Side-chain variation in a minibinder against an AraC-like DNA-binding protein

The target was an AraC-like DNA-binding protein, represented by this sequence: MKQSISLNAARAFIEAHFDEPVTLAQLAALSALSVSRFATVFRQQYGSSPYRYLCGLRIQRAQTLLLEGMPGSVVATEVGFFDQSHFGRHFKRCCGMTPSMFIARAGANAEKQGGAGQATAPRSASAITSSC

The starting minibinder had this sequence: SEKEMLLEFQEEAVAWISDLIAEMEEKGVINEELAKRFEKLFEEYEEVENHLDKFSVEELKQILWDLDELQFDIYDYLEEQAKLQ

The predicted pose of the binder on its target:
């Protein structure tokens, strides 16, 4: 019997728990798949690896919190990183700029724009829009 | 504890990198230098797991940062390989 692929449960788990540790074993178990097969099928169905999906949600949430004025140290743990340094590396890698640069650029023009809520929001003091 | 939390983050990074390496294999685009970096960092991670109290917080953070850097390098590599189609 071919199962409907239960990746919706894994995706929902990622969306509900991205701010906590999430393991491939947990996600694979929710889908009744091996870790290797889960990762393959997840990419086929959602267009990104489970890792990219998780990181994207964390960074997207972080961008929203930063724009709301939350200090980076608090944002870091709120979105599932160990501390501000850990968060900053992931943020810079995904967005192409530091959180401080992101805030500065967003402050220059995003007050009028309202929350796209997307990880591709502005970057450094210049209008950097690199995606994560 | 702080060290135990850092180890948990290292465990997560190791798991995600293993997934990315499997992706390189599945796509037929093995990068031997990236795989060798993982082998080395995995050995360091195993030393941490077995001897956690012997590592400083700064050493544990450095290992986590090296794991994070490898994750992103593999991710960037896979994105570049996808563009070469």
């Amino acid at each position: 019997m071919k199962q409907s692929i239960s990746l919706n449960a894994a995706r929902a788990f990622i969306e509900a728990h991205f701010d906590e540790p999430v393991t491939l074993a947990q996600l694979a178990a929710l889908s009744a798949l091996s870790v290797s097969r889960f990762a393959t099928v997840f990419r086929q169905q959602y267009g990104s690896s489970p890792y990219r999906y998780l990181c994207g949600l964390r960074i997207q949430r972080a961008q929203t919190l930063l724009l709301e004025g939350m200090p980076g140290s608090v944002v870091a743990t709120e979105v599932g990183f160990f501390d501000q340094s850990h968060f900053g590396r992931h943020f810079k890698r995904c967005c192409g700029m530091t959180p401080s640069m992101f805030i500065a650029r967003a402050g220059a023009n995003a007050e009028k724009q309202g929350g796209a809520g997307q990880a591709t929001a502005p970057r450094s003091a210049s209008a950097i829009t690199s995606s994560c | 504890s702080e060290k135990e939390m850092l180890l948990e983050f290292q465990e997560e990074a190791v798991a995600w990198i293993s997934d990315l390496i499997a992706e390189m294999e599945e796509k037929g685009v093995i990068n031997e230098e990236l795989a060798k970096r993982f082998e080395k960092l995995f050995e360091e991670y195993e030393e941490v797991e077995n001897h956690l109290d012997k590592f400083s917080v700064e050493e544990l953070k450095q290992i986590l940062w090296d794991l994070d850097e490898l994750q992103f390098d593999i991710y960037d590599y896979l994105e570049e390989q996808a563009k070469l189609q």

All structures and binding outcomes described here came from computation rather than experiment.

In the first trial, with F9N in place, predicted binding was weaker than for the starting design. F9, on the binder's first helix, had packed against target residues G80, F81, F82 and H86, and the variant could not be placed reliably on the target. A small polar amide was probably a poor substitute for a ring in this largely aromatic patch.

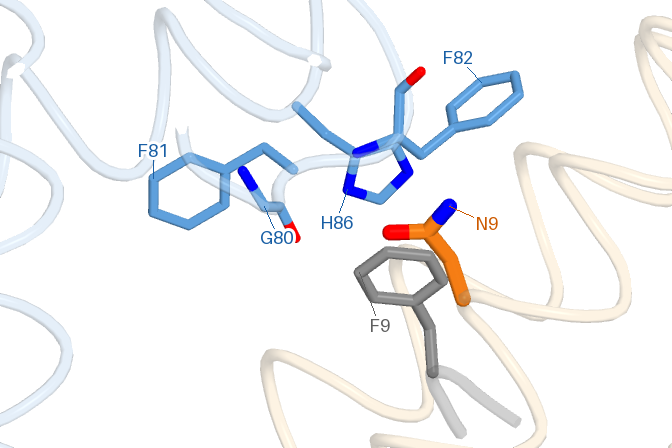
F9N beside target residues G80, F81, F82 and H86, with the old side chain in gray, the new one in orange and the target in blue. Throughout, dashed lines are the polar contacts of just the one model drawn; the text follows the consensus of the predictions, so the two can differ.

When L6M/F9S/W16K was made, recognition of the target was predicted to deteriorate. Binder L6 had rested on target F82 alongside F9, while binder W16 had covered target L24, P50, Y51 and L54. No dependable bound structure emerged. The loss of two aromatic side chains was a likely cause, although the mutations were not separated.

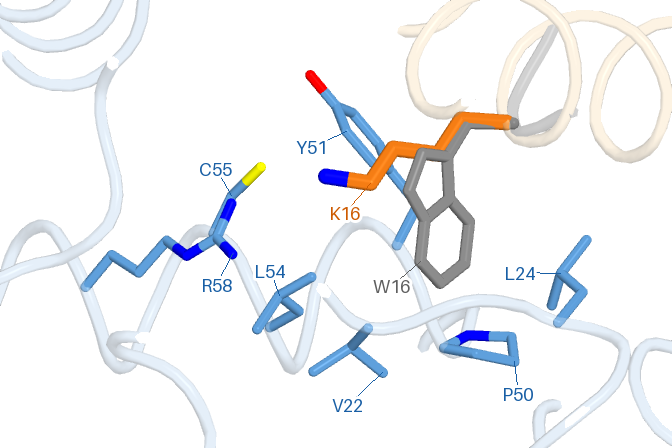
W16K, with the variant laid onto the earlier pose, near target L24, P50, Y51 and L54.

The W16D/W65K/Q71M variant, set against the running best, was a weaker predicted binder. On the binder's third helix, W65 had lain against target R89, and Q71 had packed against and hydrogen-bonded to target Y51. The new binding mode was uncertain. Putting a carboxylate on the nonpolar surface formerly covered by W16 may have been costly, but no single mutation could be blamed.

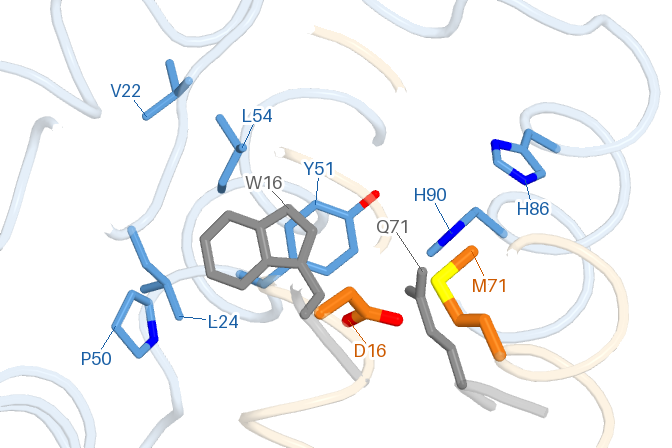
W16D and Q71M with target residues including L24, P50, Y51 and L54.

With E23I/K61R/W65H in place, modelled binding was about the same as for the running best. The binder lost its salt bridges from E23 to target R43 and from K61 to target D83. However, R61 still met target F82, H65 still met target R89, and binder D19 gained a contact with target V35. The two salt bridges appeared dispensable in this combination, which was not carried forward.

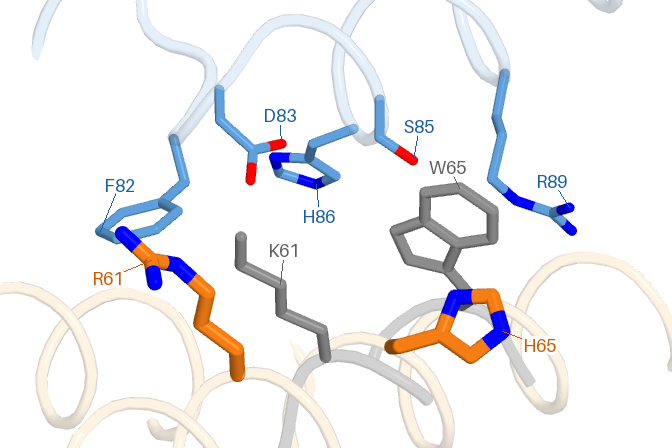
K61R and W65H near target F82, D83, H86 and R89.

Once L64T/F72T was introduced, predicted recognition deteriorated. Binder L64 had only grazed target H86, whereas F72 had packed against target H90 and R93. The variant had no well-defined placement. Threonine offers less nonpolar surface than either original residue, which may have loosened the hold of the third helix.

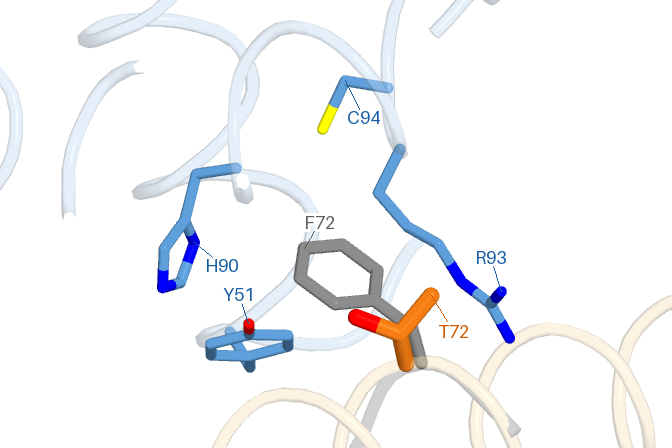
F72T, with the variant laid onto the earlier pose, near target Y51, H90, R93 and C94.

The F72K variant was a weaker computed binder than the running best. It exchanged the ring lying against target H90 and R93 for a flexible, positively charged chain. Its contacts could not be assigned, but lost packing and repulsion from R93 were both plausible explanations.

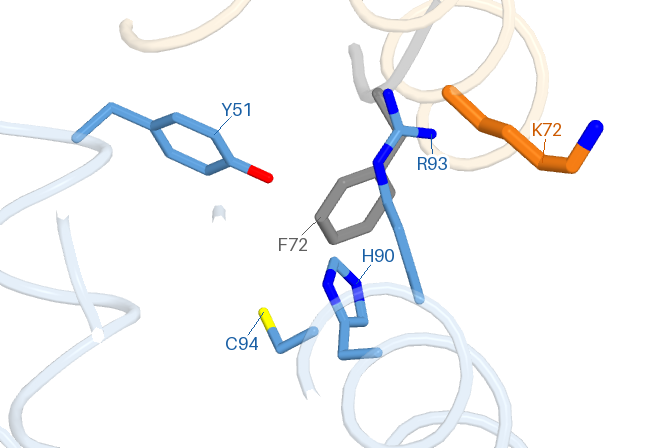
F72K beside target Y51, H90, R93 and C94.

With E26A/F72I in place, binding was expected to be weaker than for the running best. Binder E26 had scarcely reached target T40, so the loss of the F72 ring seemed more consequential, though the complex was too uncertain to confirm this. Together with the threonine and lysine variants, the result suggested that position 72 benefited from a flat aromatic face as well as hydrophobicity.

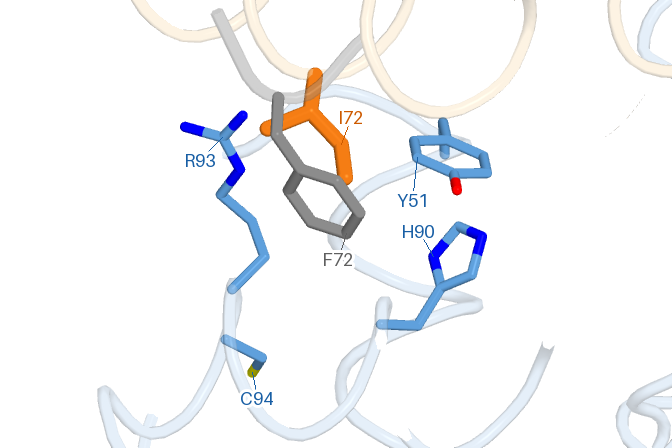
F72I beside target Y51, H90, R93 and C94.

When F9Q was made, modelled recognition deteriorated. Glutamine is longer than asparagine, yet it too left the binder without a reliable placement. The extra reach apparently did not compensate for presenting a polar group to target F81, F82 and H86.

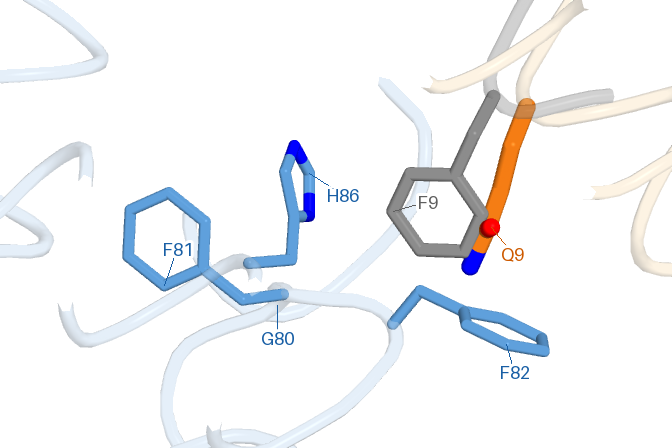
F9Q beside target G80, F81, F82 and H86.

Set against the running best, the L6F/E69M variant was a weaker predicted binder. It enlarged the side chain next to target F82 and removed the carboxylate that had formed a salt bridge with target R89. Crowding or the lost charge pair could have been responsible, and no trustworthy structure was available to distinguish them.

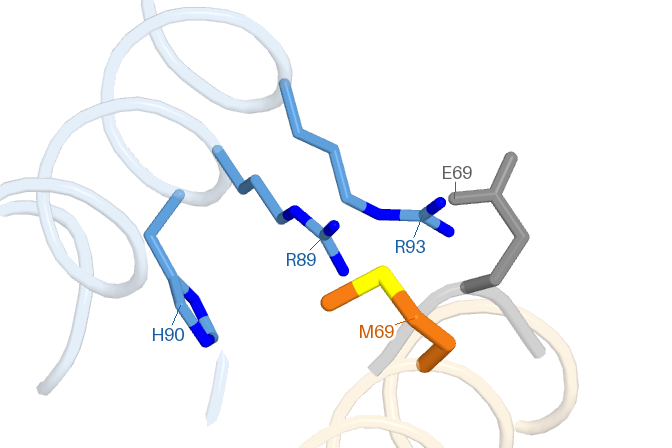
E69M near target R89, H90 and R93.

With E12M/W65K in place, computed binding was weaker than for the running best, which was still the starting design. Binder E12 had packed against target V22, and W65 against target R89. The replacements could not be located with confidence, so the contacts did not explain the result.

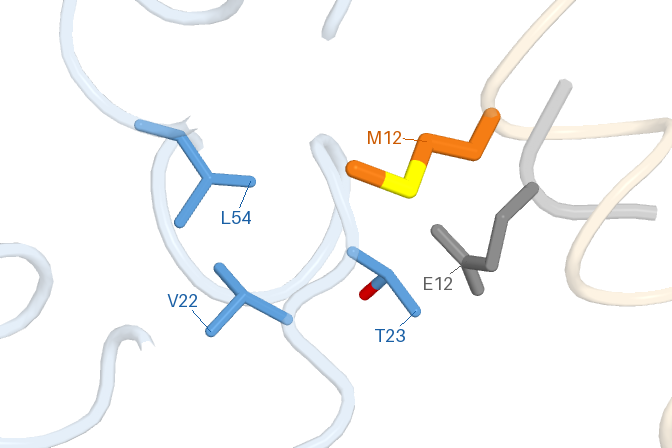
E12M near target V22, T23 and L54.

On introduction of F9S/Q71R, recognition was predicted to deteriorate. Serine removed the ring that had met target G80, F81, F82 and H86, while arginine replaced the hydrogen-bond partner of target Y51. The bound arrangement was unresolved, but both lost packing and added positive charge near an arginine-rich surface may have contributed.

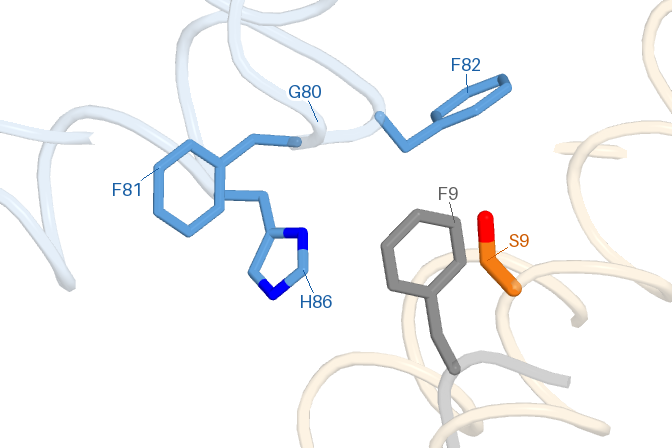
F9S beside target G80, F81, F82 and H86.

The Q71M variant was a stronger predicted binder than the running best. M71 gave up the hydrogen bond to target Y51 but continued to pack against it, suggesting that a flexible nonpolar chain suited the tyrosine ring better than an amide. The earlier decline with W16D/W65K/Q71M therefore probably involved its other mutations. Q71M was carried forward.

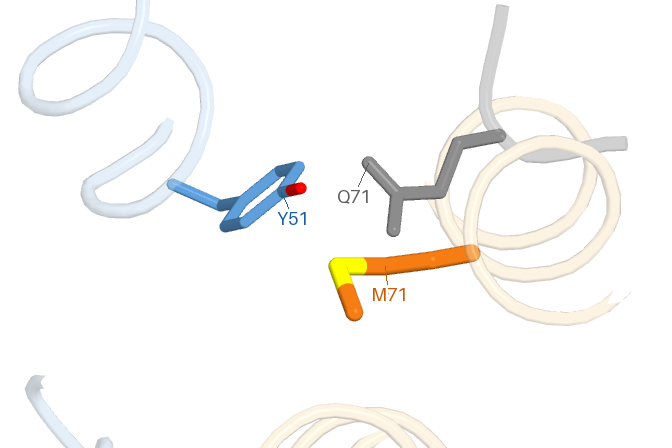
Q71M beside target Y51.

With W16F/K61H/F72R in place, predicted binding was far weaker than for the running best. Binder W16 had covered target L24, P50 and Y51, K61 had engaged target F82 and D83, and F72 had rested on target R93. No credible complex was obtained. An arginine facing R93 was a likely liability, consistent with F72K, although the other mutations could have added to the loss.

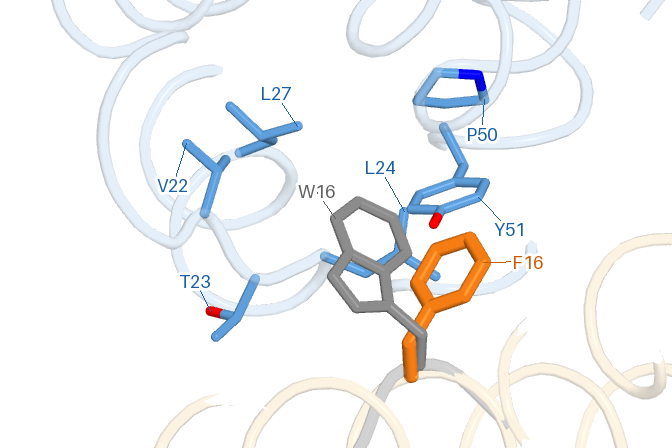
W16F, with the variant laid onto the earlier pose, near target L24, P50 and Y51.

When Y75E was made, modelled recognition improved. In the running best, binder Y75 had only brushed target S49, whereas E75 formed a hydrogen bond with it. The negative charge may also have suited nearby target R52. Although binder E8 lost its contact with target P21, Y75E joined Q71M in the running best.

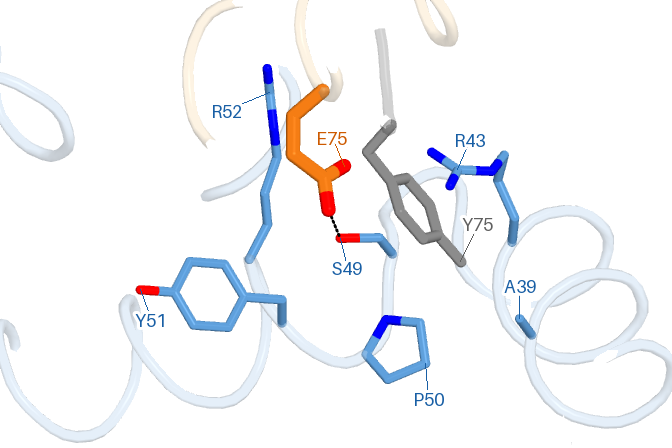
Y75E with target residues including R43, S49, Y51 and R52.

The W16A/W65K/K83R variant, compared with the running best, was a weaker predicted binder. W16 had hydrogen-bonded to the backbone of target V22 and packed against T23, L24, P50 and Y51, whereas A16 made no lasting contact. The binder sat differently, and K65 left target R89 to pack against F82 and H86, with a salt bridge to D83 and a hydrogen bond to S85. Binder position 83 had no persistent contact before or after. The new interactions apparently did not offset the loss of both tryptophans.

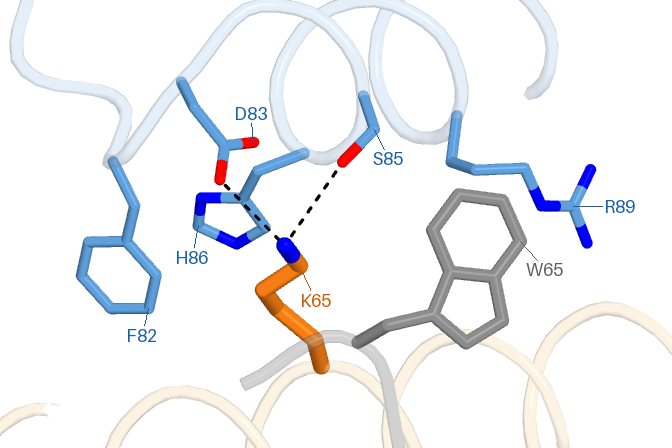
W65K among target F82, D83, S85, H86 and R89.

With E12M/W65K added to the Q71M/Y75E design, computed binding was far stronger than for the running best. E12 had only skimmed target P21, V22 and R58, whereas M12 packed against P21 and T23. K65 stayed against target R89, although the backbone hydrogen bond between these positions and the salt bridge from binder E69 were lost. Better nonpolar packing by methionine was a plausible cause, but neither mutation was isolated. The same pair had been unfavorable in the starting design, so its effect depended on the surrounding sequence. Both mutations were retained.

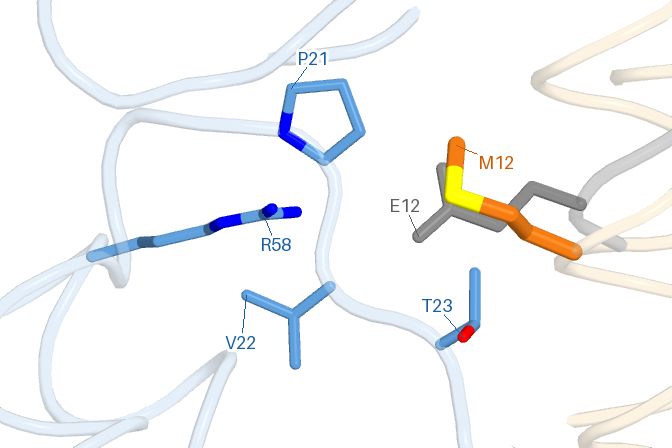
E12M beside target P21, V22, T23 and R58.

When E2D/F9V/M12L was made, predicted recognition continued essentially unaltered. D2 kept the contact with target F82, but the binder shifted. Position 9 moved from target F81, F82 and H86 to Y51, and position 12 from target P21 and T23 to L24 and Y51. Binder E8, E11 and A13 picked up target T23, L24 and Y51, respectively, while W16 left T23, L24 and P50. Gains and losses seemed to balance, and the mutations were not kept.

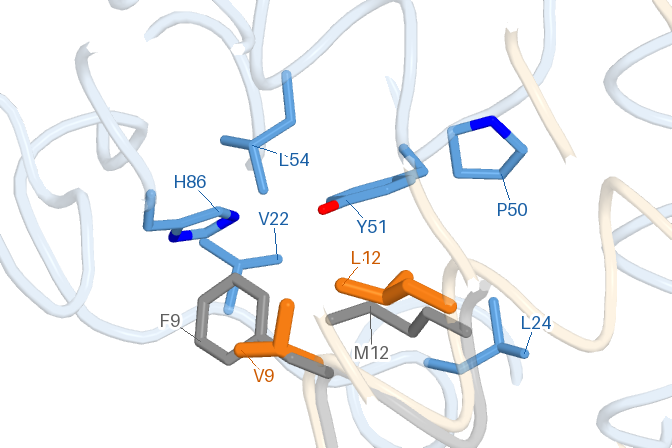
F9V and M12L, with the old binder laid onto the new pose, near target L24, Y51 and H86.

Set against the running best, the E8N/F9I/A15V variant was a stronger modelled binder. N8 packed against target T23, where E8 had lacked a stable partner, and V15 turned a marginal contact with target L24 into packing. I9 kept target H86 but exchanged F81 and F82 for Y51. As the binder shifted, its E11 and M12 reached target L24, M12 also reached V22, and W16 withdrew from T23, L24 and P50. The branched nonpolar side chains may have helped seat the first helix in this position, though their shares were unknown. All three mutations were carried forward.

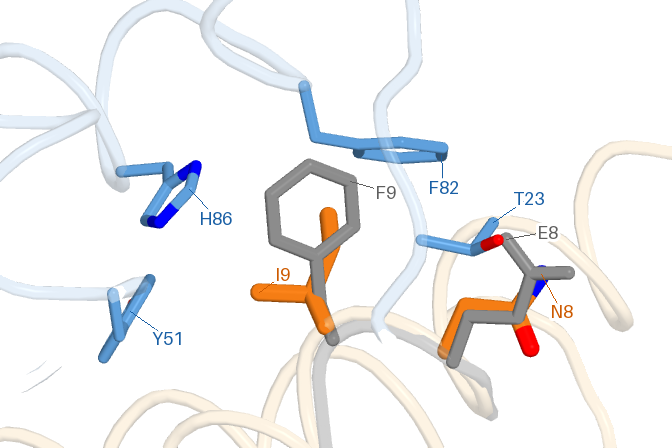
F9I and E8N, with the old binder laid onto the new pose, near target T23, Y51, F82 and H86.

With W16A in place, predicted binding was about the same as for the running best. W16 had by then come to lie against target R43, S49 and R52, and A16 only brushed S49. Binder I9 gained target F82, while M12 lost target V22 and T23. The tryptophan probably mattered less once other residues covered target L24. The mutation was not adopted.

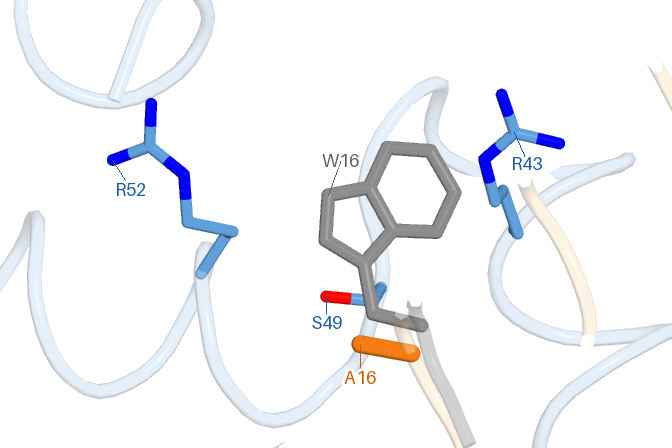
W16A beside target R43, S49 and R52.

The best design overall carried E8N/F9I/E12M/A15V/W65K/Q71M/Y75E. Its interface was modelled with confidence, and its predicted binding was far stronger than that of the starting design. Its sequence was: SEKEMLLNIQEMAVVWISDLIAEMEEKGVINEELAKRFEKLFEEYEEVENHLDKFSVEELKQILKDLDELMFDIEDYLEEQAKLQ

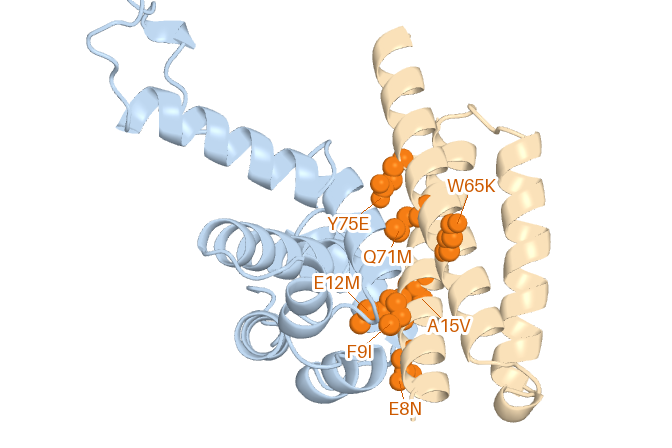
The whole final complex, with the target in pale blue, the binder in pale orange and the side chains that differ from the start as orange spheres.

Taken together, the predictions favored a first helix that presented nonpolar side chains to target V22, T23, L24, Y51, L54 and H86, chiefly through binder I9, M12 and V15, with M5 and L6 against target F82. Position 9 accommodated phenylalanine or, alongside other mutations, valine or isoleucine. Tryptophan at position 16 appeared useful while it covered target L24 and P50, but was dispensable after the binder shifted.

On the third helix, the predictions favored methionine at position 71 against target Y51 and phenylalanine at position 72 against target H90 and the neighboring arginines. Acidic residues surrounded this pair, with binder D68 engaging target Y51, R89 and H90, E75 pairing with R52 and R93, and D76 pairing with R93. The models argued against polar residues at position 9 and against replacing F72, notably with a positive charge. They also argued against judging mutations in only one background, since the same pair weakened predicted binding in one design and greatly strengthened it in another.